User: Which surface of the target does this 88-residue minibinder cover? The target is a bacterial bifunctional deaminase-reductase C-terminal domain-containing protein.

Target sequence: MQPYVICHMMSSLDGHALTDGWDRAFKKDAGDLYEKLAQTFAFDAWICGRVTMQEIAHDEGYPKGLATGPIERSHYFADRNATAYAVSIDPQGKVGWKKNQALDSHVVEVLTEGVSDDYLAYLQSIQVSYIFAGKTEIDLQQVVQILSSELGCKRLIVEGGPHVSGSFVNAGLVDEVSVLILPLIDGRGEHPASFEVSTEAWKQPAHLKLTSAQVQDGGAVWLRYTKA

Starting binder: GIDPVQASEKVLEFLDENDGNPSPEAIEEFIKELEGLTAAEVQLIKRRTARLAWFYKKIFKSEEIQESFKRLIEALKELQEKKEEEER

Predicted starting complex, target first:
């Protein structure tokens, strides 16, 4: 059974997803609205990439040397009964979690098989769940299937960054795109678009069907699209 | 009961009324307003609060605000645990 996958993003009018340099009051209002709208999707798991997860984890590294031998590359589930999961796309095992919760959600690390035994031993020691979805690169189809079959996730929200969101779209896994277009032009020439994938991985553009366009307080526009 | 959007609205209204930095007394009053909710509904409030706490931490970078959110989250956790016992 395939879960329903939503990609939920906010963006300036000119397509910038990174808010560095925006004024605090604007960021607060945008973030409050973004969070309120995210709740309309009733998700079981939220998915972010390594950089965002390192910020949430307050990552200062992790202790080495806990592995006493090779660790089998099979999934480890410390909690199958959480009401929400924080899913970290982290192919190289770089996020230094201090506990098994992120923003009141149970942490699930998504890894390739090439991660170190020490990292796996550490995650077990603090009861962070982990899954393997590829030998050298993450297979997002496998991620979605494992979250559904092993943890019973029915609704997944992908919240970025741009490369994680782009990779989900590129893999054909996104059922709905939700974008909050903010009444601001960033204008800087640096180029993190809301959805990015490498030239090597890129396959073709994704076509969408508009299902909703709603003006929000403060002049933002909330757009919802489904797969065409 | 309340749904996830109503949960977010309650938290946002509370934060706006307190300039994002509620006093211990304001938190106590807020918890009293939630006494009629189920454990699952309190969980919705708590999770939304945790997500907003992280976002406000990035924006304001204030130890005082972070401590207020820590107090609020702990009070919500205590309420949730109380409700879970009552529902057992």
């Amino acid at each position: 059974m395939q879960p329903y996958v939503i990609c939920h993003m906010m963006s300036s009018l000119d397509g910038h997803a990174l808010t560095d340099g925006w004024d605090r009051a604007f960021k607060k209002d945008a973030g409050d609205l973004y969070e309120k709208l995210a709740q309309t999707f009733a998700f079981d798991a939220w998915i972010c990439g390594r950089v965002t997860m390192q910020e949430i984890a307050h990552d200062e590294g992790y202790p080495k040397g806990l592995a006493t031998g090779p660790i089998e590359r099979s999934h480890y589930f410390a909690d199958r009964n959480a009401t929400a999961y924080a899913v970290s796309i982290d192919p190289q095992g770089k996020v230094g979690w201090k506990k098994n919760q992120a923003l009141d959600s149970h942490v699930v690390e998504v890894l390739t098989e090439g991660v170190s035994d020490d990292y796996l031993a550490y995650l077990q020691s603090i009861q962070v769940s982990y899954i393997f979805a590829g030998k050298t690169e993450i297979d997002l189809q496998q991620v979605v299937q494992i979250l559904s079959s092993e943890l019973g996730c029915k609704r997944l929200i992908v919240e970025g960054g741009p490369h994680v969101s782009g990779s989900f779209v590129n893999a054909g896994l996104v059922d709905e795109v939700s974008v909050l277009i903010l009444p601001l032009i960033d204008g800087r020439g640096e180029h993190p678009a809301s959805f990015e994938v490498s030239t090597e991985a890129w396959k073709q553009p994704a076509h969408l069907k508009l299902t909703s366009a709603q003006v929000q307080d403060g002049g933002a526009v909330w757009l919802r699209y489904t797969k065409a | 009961g309340i749904d996830p959007v109503q949960a977010s609205e309650k938290v946002l209204e509370f934060l706006d009324e307190n300039d994002g930095n509620p006093s211990p007394e304001a938190i106590e009053e807020f918890i009293k307003e939630l006494e009629g909710l189920t454990a699952a509904e309190v969980q919705l409030i708590k999770r939304r609060t945790a997500r907003l706490a992280w976002f406000y931490k990035k924006i304001f970078k204030s130890e005082e605000i972070q401590e207020s959110f820590k107090r609020l989250i702990e009070a919500l956790k205590e309420l949730q645990e109380k409700k879970e016992e009552e529902e057992r």

Reply: It covers a largely charged helical stretch from R24 to T40, a patch around E55 and I56, and loop residues including T83, L103, D104 and E159. The binder meets them with helices 1 and 3. All structures and binding changes here are computed predictions, not measurements. Each trial is compared with the parent, meaning the best design so far.

User: Does A50P+K58L weaken binding?

Reply: Yes, predicted binding falls sharply. In the parent, binder A50 rests against target L103, and binder K58 forms a salt bridge with target E55. The variant cannot be placed reliably on the target. Proline may disrupt helix 3, and leucine cannot form the salt bridge, but this trial does not separate the two effects.

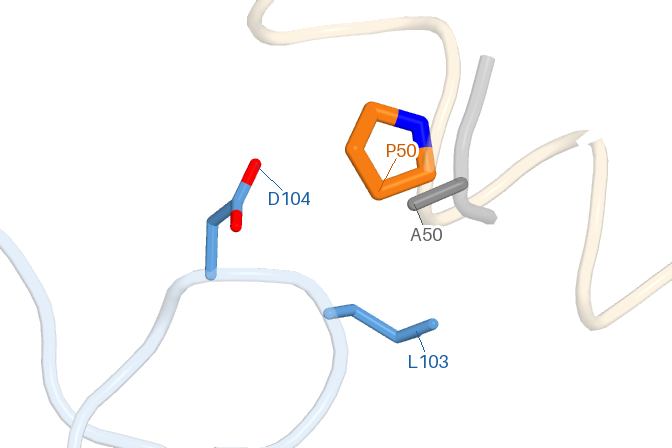
A50P is shown with the old side chain in gray, the new one in orange, and target L103 and D104 in blue. Each close-up shows one of several predicted models, with close polar atoms joined by dashes; the discussion ignores those that don't recur across predictions.

User: Is R48E bad news for binding?

Reply: Yes, modelled binding suffers badly. Binder R48, on helix 3, touches target Q39 and hydrogen-bonds to it, whereas the glutamate variant has no dependable bound arrangement. Repulsion from nearby target E35 is a plausible cause.

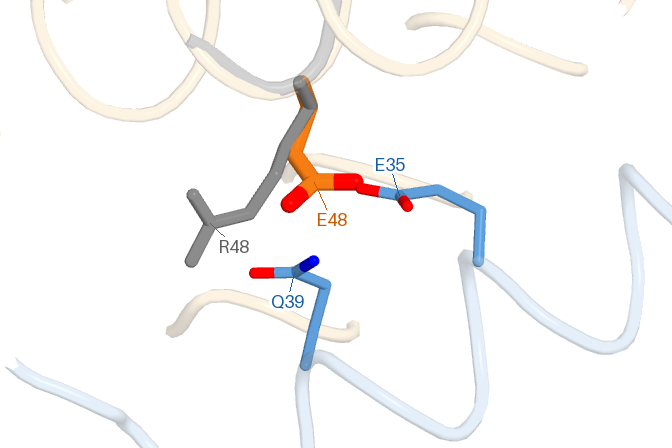
R48E is shown near target E35 and Q39, with the variant laid onto the parent's pose.

User: Give me a call on R47E+L52W: keep, cut, or indifferent?

Reply: Cut; predicted binding is far worse. Binder R47, on helix 3, touches target A84, hydrogen-bonds to T83 and the D104 backbone, and forms a salt bridge with D104. Glutamate retains only the T83 bond and a contact with D104, putting acid beside acid. At binder position 52, tryptophan spreads from target E35 to D32 and K36 as well, and helix 1 contacts shift. The charge reversal looks costly, though the added bulk may contribute.

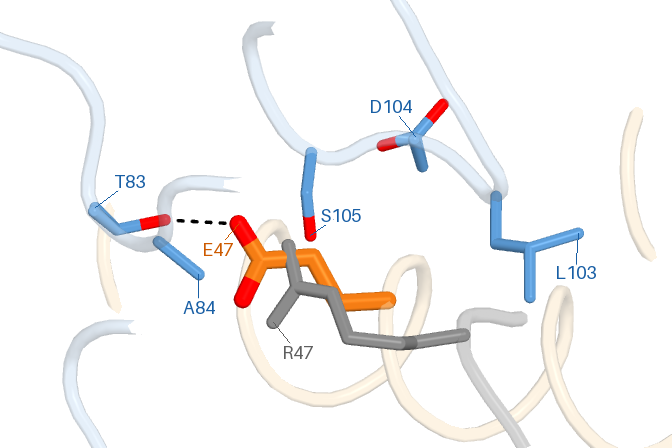
R47E is shown with target T83, A84, L103, D104 and S105.

User: What happens to affinity when L52N is introduced?

Reply: Predicted affinity holds steady, so the parent stays. Binder L52 lies against target E35, while asparagine only grazes target D32, and binder R48 picks up contact with E35. The leucine's contact appears dispensable.

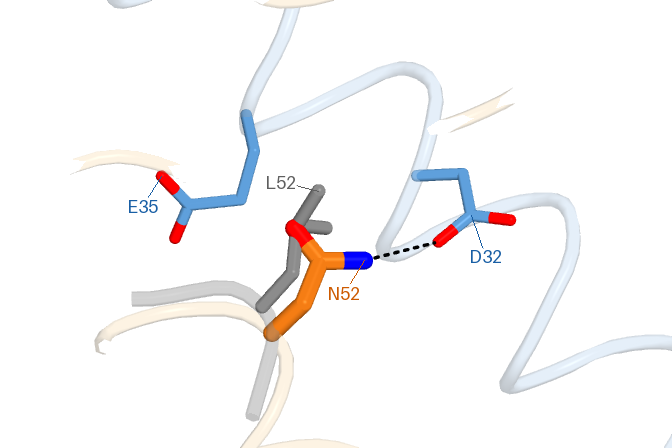
L52N is shown beside target D32 and E35.

User: Should I expect F60K to leave binding intact, or change it?

Reply: Expect a large change for the worse. Binder F60, on helix 3, leans on target K28, and with lysine there the complex has no trustworthy pose. An aromatic ring can cover the hydrocarbon part of a lysine side chain. The replacement probably loses that cover and brings positive charge near target K28 and R24.

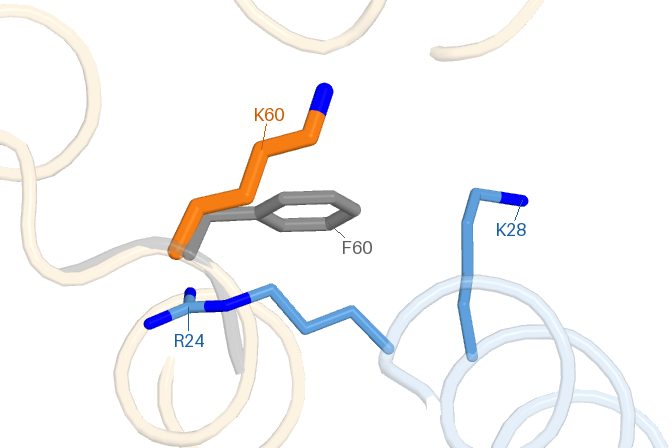
F60K is shown with target R24 and K28.

User: Does V5E weaken binding?

Reply: No, computed binding looks unaffected. Binder V5, on helix 1, nestles against target K36, Q39 and T40, all of which glutamate merely brushes. That packing seems to matter little, but with no gain the replacement is dropped.

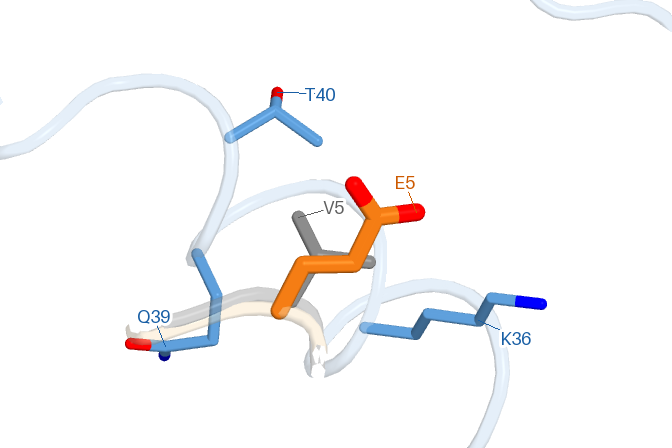
V5E is shown facing target K36, Q39 and T40.

User: Is S8E+A50M bad news for binding?

Reply: No, the prediction is neutral. Binder position 8, on helix 1, keeps target K36 and adds E35, while position 50 keeps target L103 and adds D104. Meanwhile, binder R47 loses target A84, and binder R51 and L52 lose their packing against target E35. Gains and losses may cancel, and neither replacement is retained.

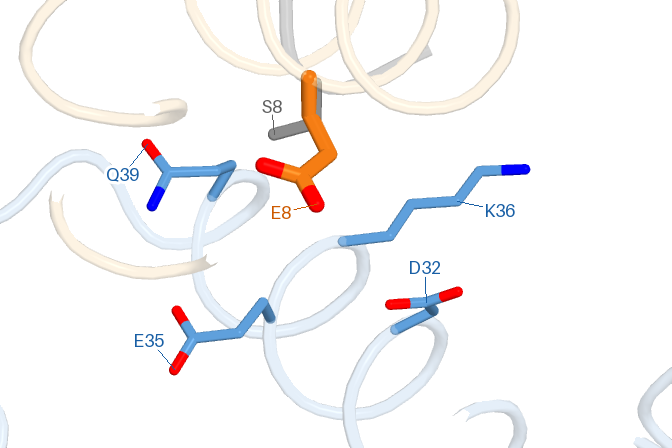
S8E is shown among target D32, E35, K36 and Q39.

User: Your call on F55E: keep, cut, or indifferent?

Reply: Indifferent; modelled binding is flat, so the parent stands. Binder F55, on helix 3, covers target K27 and G31, while glutamate finds no lasting partner. Binder K58 also loses its salt bridge to the target's E55, and binder F60 gains target R24. Neither the ring at position 55 nor that bridge appears essential.

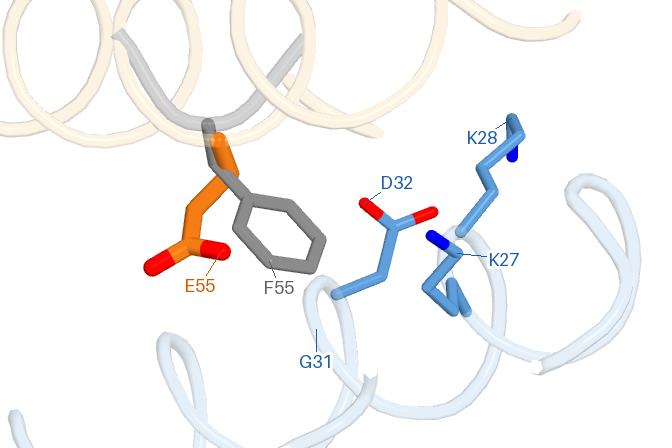
F55E is shown with target K27, K28, G31 and D32.

User: What happens to affinity with L12A?

Reply: Computed affinity stays level, and the parent is unchanged. Binder position 12, on helix 1, touches target D32 as either leucine or alanine, and binder F60 again gains target R24. A large hydrophobic side chain seems unnecessary beside this aspartate.

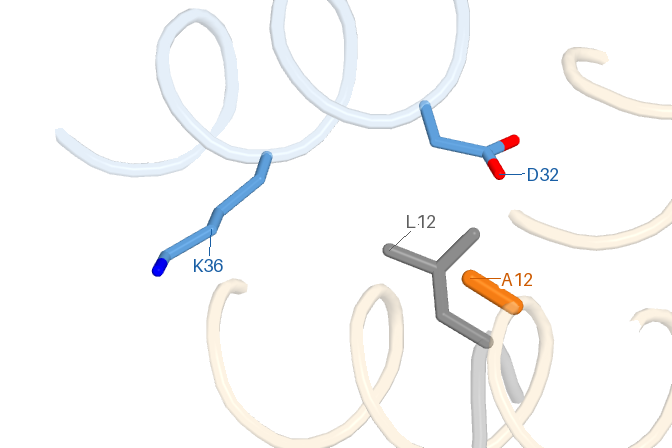
L12A is shown near target D32 and K36.

User: Should I expect L12T+F55M to leave binding intact, or change it?

Reply: Expect a change for the better, making this the new parent. Threonine keeps binder position 12 against target D32. Methionine shifts position 55 from target K27 and G31 to G31 and D32. A small polar residue and a flexible one may fit better around the aspartate, but neither can be credited alone. Binder F60 gains target R24 too, although that also happens in neutral trials.

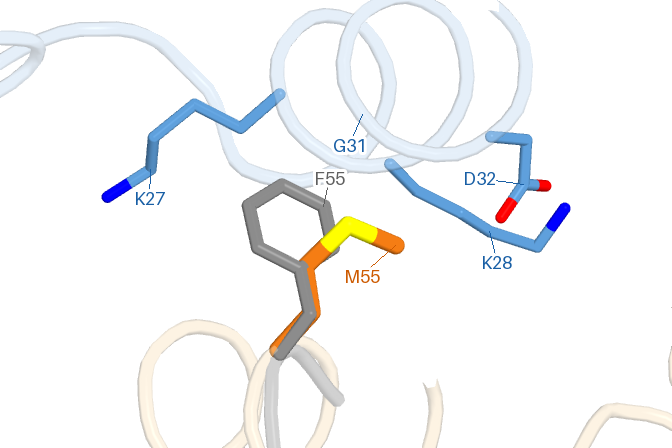
F55M is shown alongside target K27, K28, G31 and D32.

User: Does P4G weaken binding?

Reply: No, predicted binding is about the same. Binder P4, early in helix 1, sits against target Q39, which glycine hardly reaches. The contact seems to contribute little, and the parent keeps its proline.

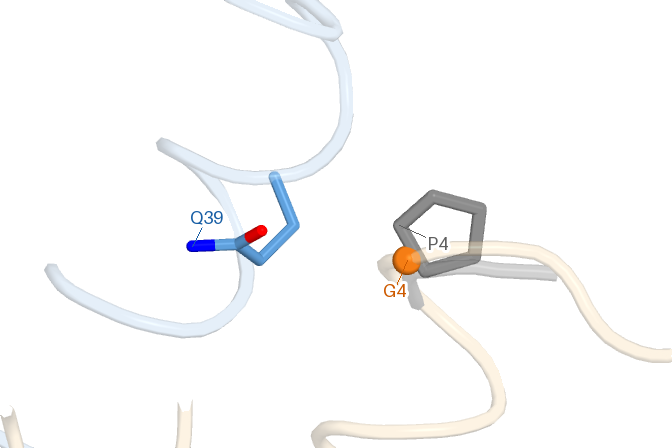
P4G is shown next to target Q39.

User: Is P4Q+A50G bad news for binding?

Reply: Yes, computed binding drops steeply. Binder position 4 leaves target Q39 to touch A42 and hydrogen-bond to the F43 backbone. Along helix 1, binder S8 gains hydrogen bonds to target Q39, V5 loses target Q39 and T40, and E9 loses its salt bridge to target K36. Glycine at binder position 50 nearly loses target L103 and may loosen helix 3. Either replacement could be responsible.

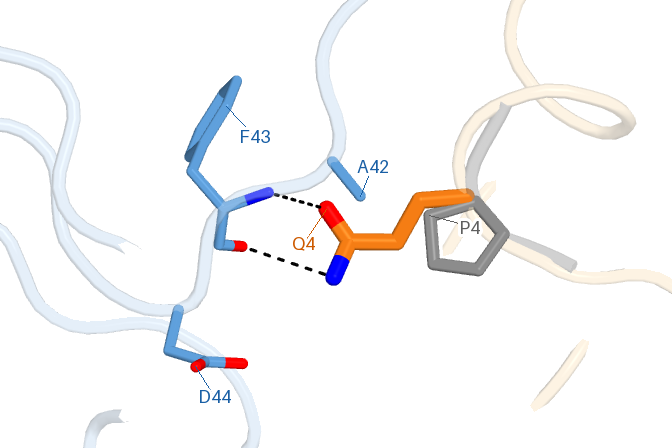
P4Q is shown with target A42, F43 and D44, with the old binder laid onto the new pose.

User: Give me a call on R48V: keep, cut, or indifferent?

Reply: Keep; predicted binding improves greatly, and this becomes the parent. Binder R48 has a salt bridge to target E35 and a hydrogen bond to Q39 in the outgoing parent. Valine gives up both but still touches Q39. Binder R51 gains contact with target F43, while binder M55 loses target D32. A compact, uncharged side chain may let R51 settle in without the repulsion suspected for glutamate at position 48.

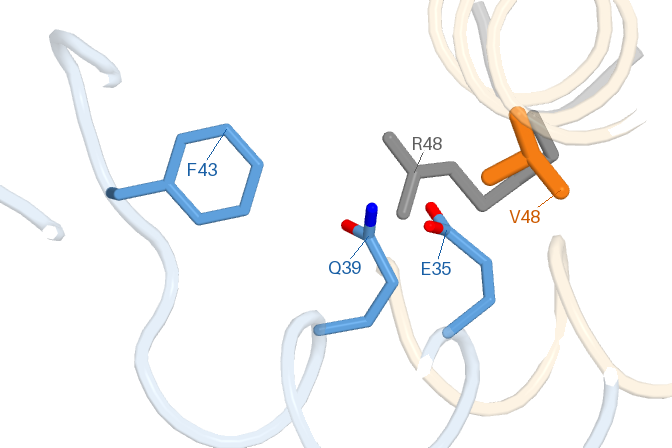
R48V is shown with target E35, Q39 and F43.

User: What happens to affinity when A50M+R51H is introduced?

Reply: Predicted affinity falls a long way, so the pair is discarded. Binder R51 lies against target E35, F43 and L103, with salt bridges to E35 and E159. Histidine touches target E35, W46 and L103 but forms neither bridge. Binder M50 adds target D104 and binder K57 hydrogen-bonds to target H58, while binder K46 and M55 lose some packing. Since A50M is tolerated alongside S8E in an earlier parent, losing the arginine is the likelier cause, though it is not tested alone.

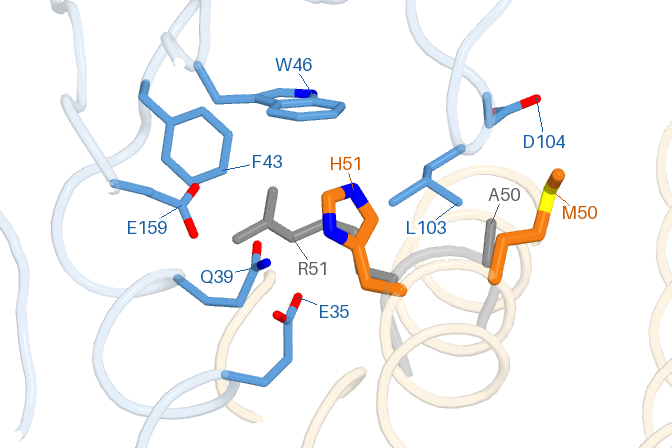
A50M+R51H is shown with target residues including E35, F43, W46, L103, D104 and E159.

User: Should I expect K57N to leave binding intact, or change it?

Reply: Expect it to stay intact. Binder K57, on helix 3, only skims target H58, and asparagine makes no consistent contact. There seems to be little to lose here, and the parent remains.

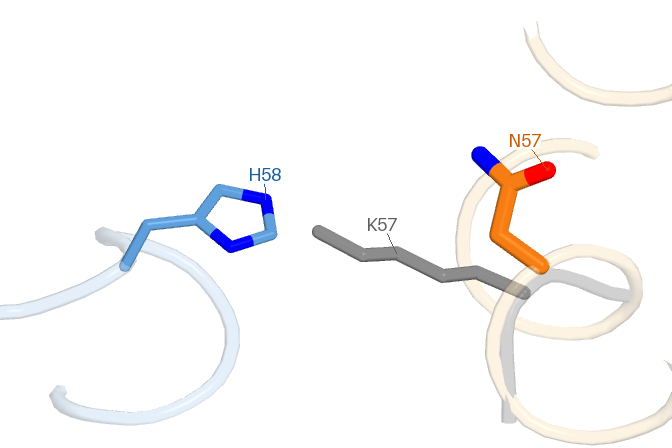
K57N is shown near target H58.

User: Which design comes out best, and what does this target want from a binder?

Reply: The best carries L12T+R48V+F55M. It is predicted to bind far better than the start, with a confidently modelled interface.

Final binder: GIDPVQASEKVTEFLDENDGNPSPEAIEEFIKELEGLTAAEVQLIKRVTARLAWMYKKIFKSEEIQESFKRLIEALKELQEKKEEEER

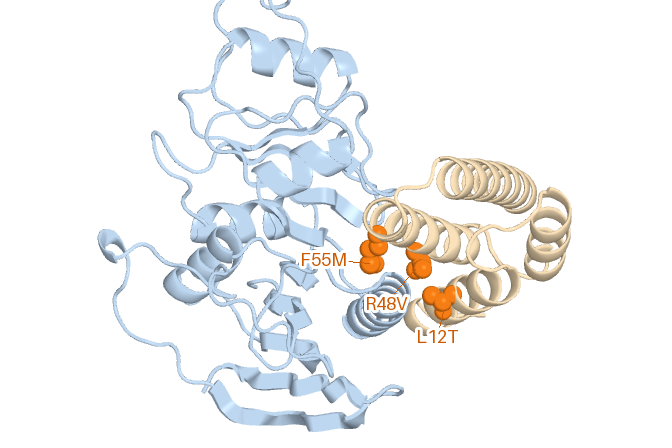
The final complex is shown with the target in pale blue, the binder in pale orange, and side chains that differ from the start as orange spheres.

The predictions favor an interface carried by binder helix 3. They favor arginine at 47 for target D104 and at 51 for target E35 and E159, though both are judged from paired replacements. Single replacements support compact, uncharged valine at 48 against target Q39, and phenylalanine at 60 against target R24 and K28. Methionine at 55 and threonine at 12 help as a pair. Binder W54, against target T52, I56 and L103, and binder Y56, hydrogen-bonded to target D32, look well placed but are untested.

Binder positions 4, 5, 12, 52, 55 and 57 each tolerate a single replacement. The predictions argue against glutamate at 48 and lysine at 60 and, less directly, against glutamate at 47, histidine at 51, and helix-destabilizing proline or glycine at 50.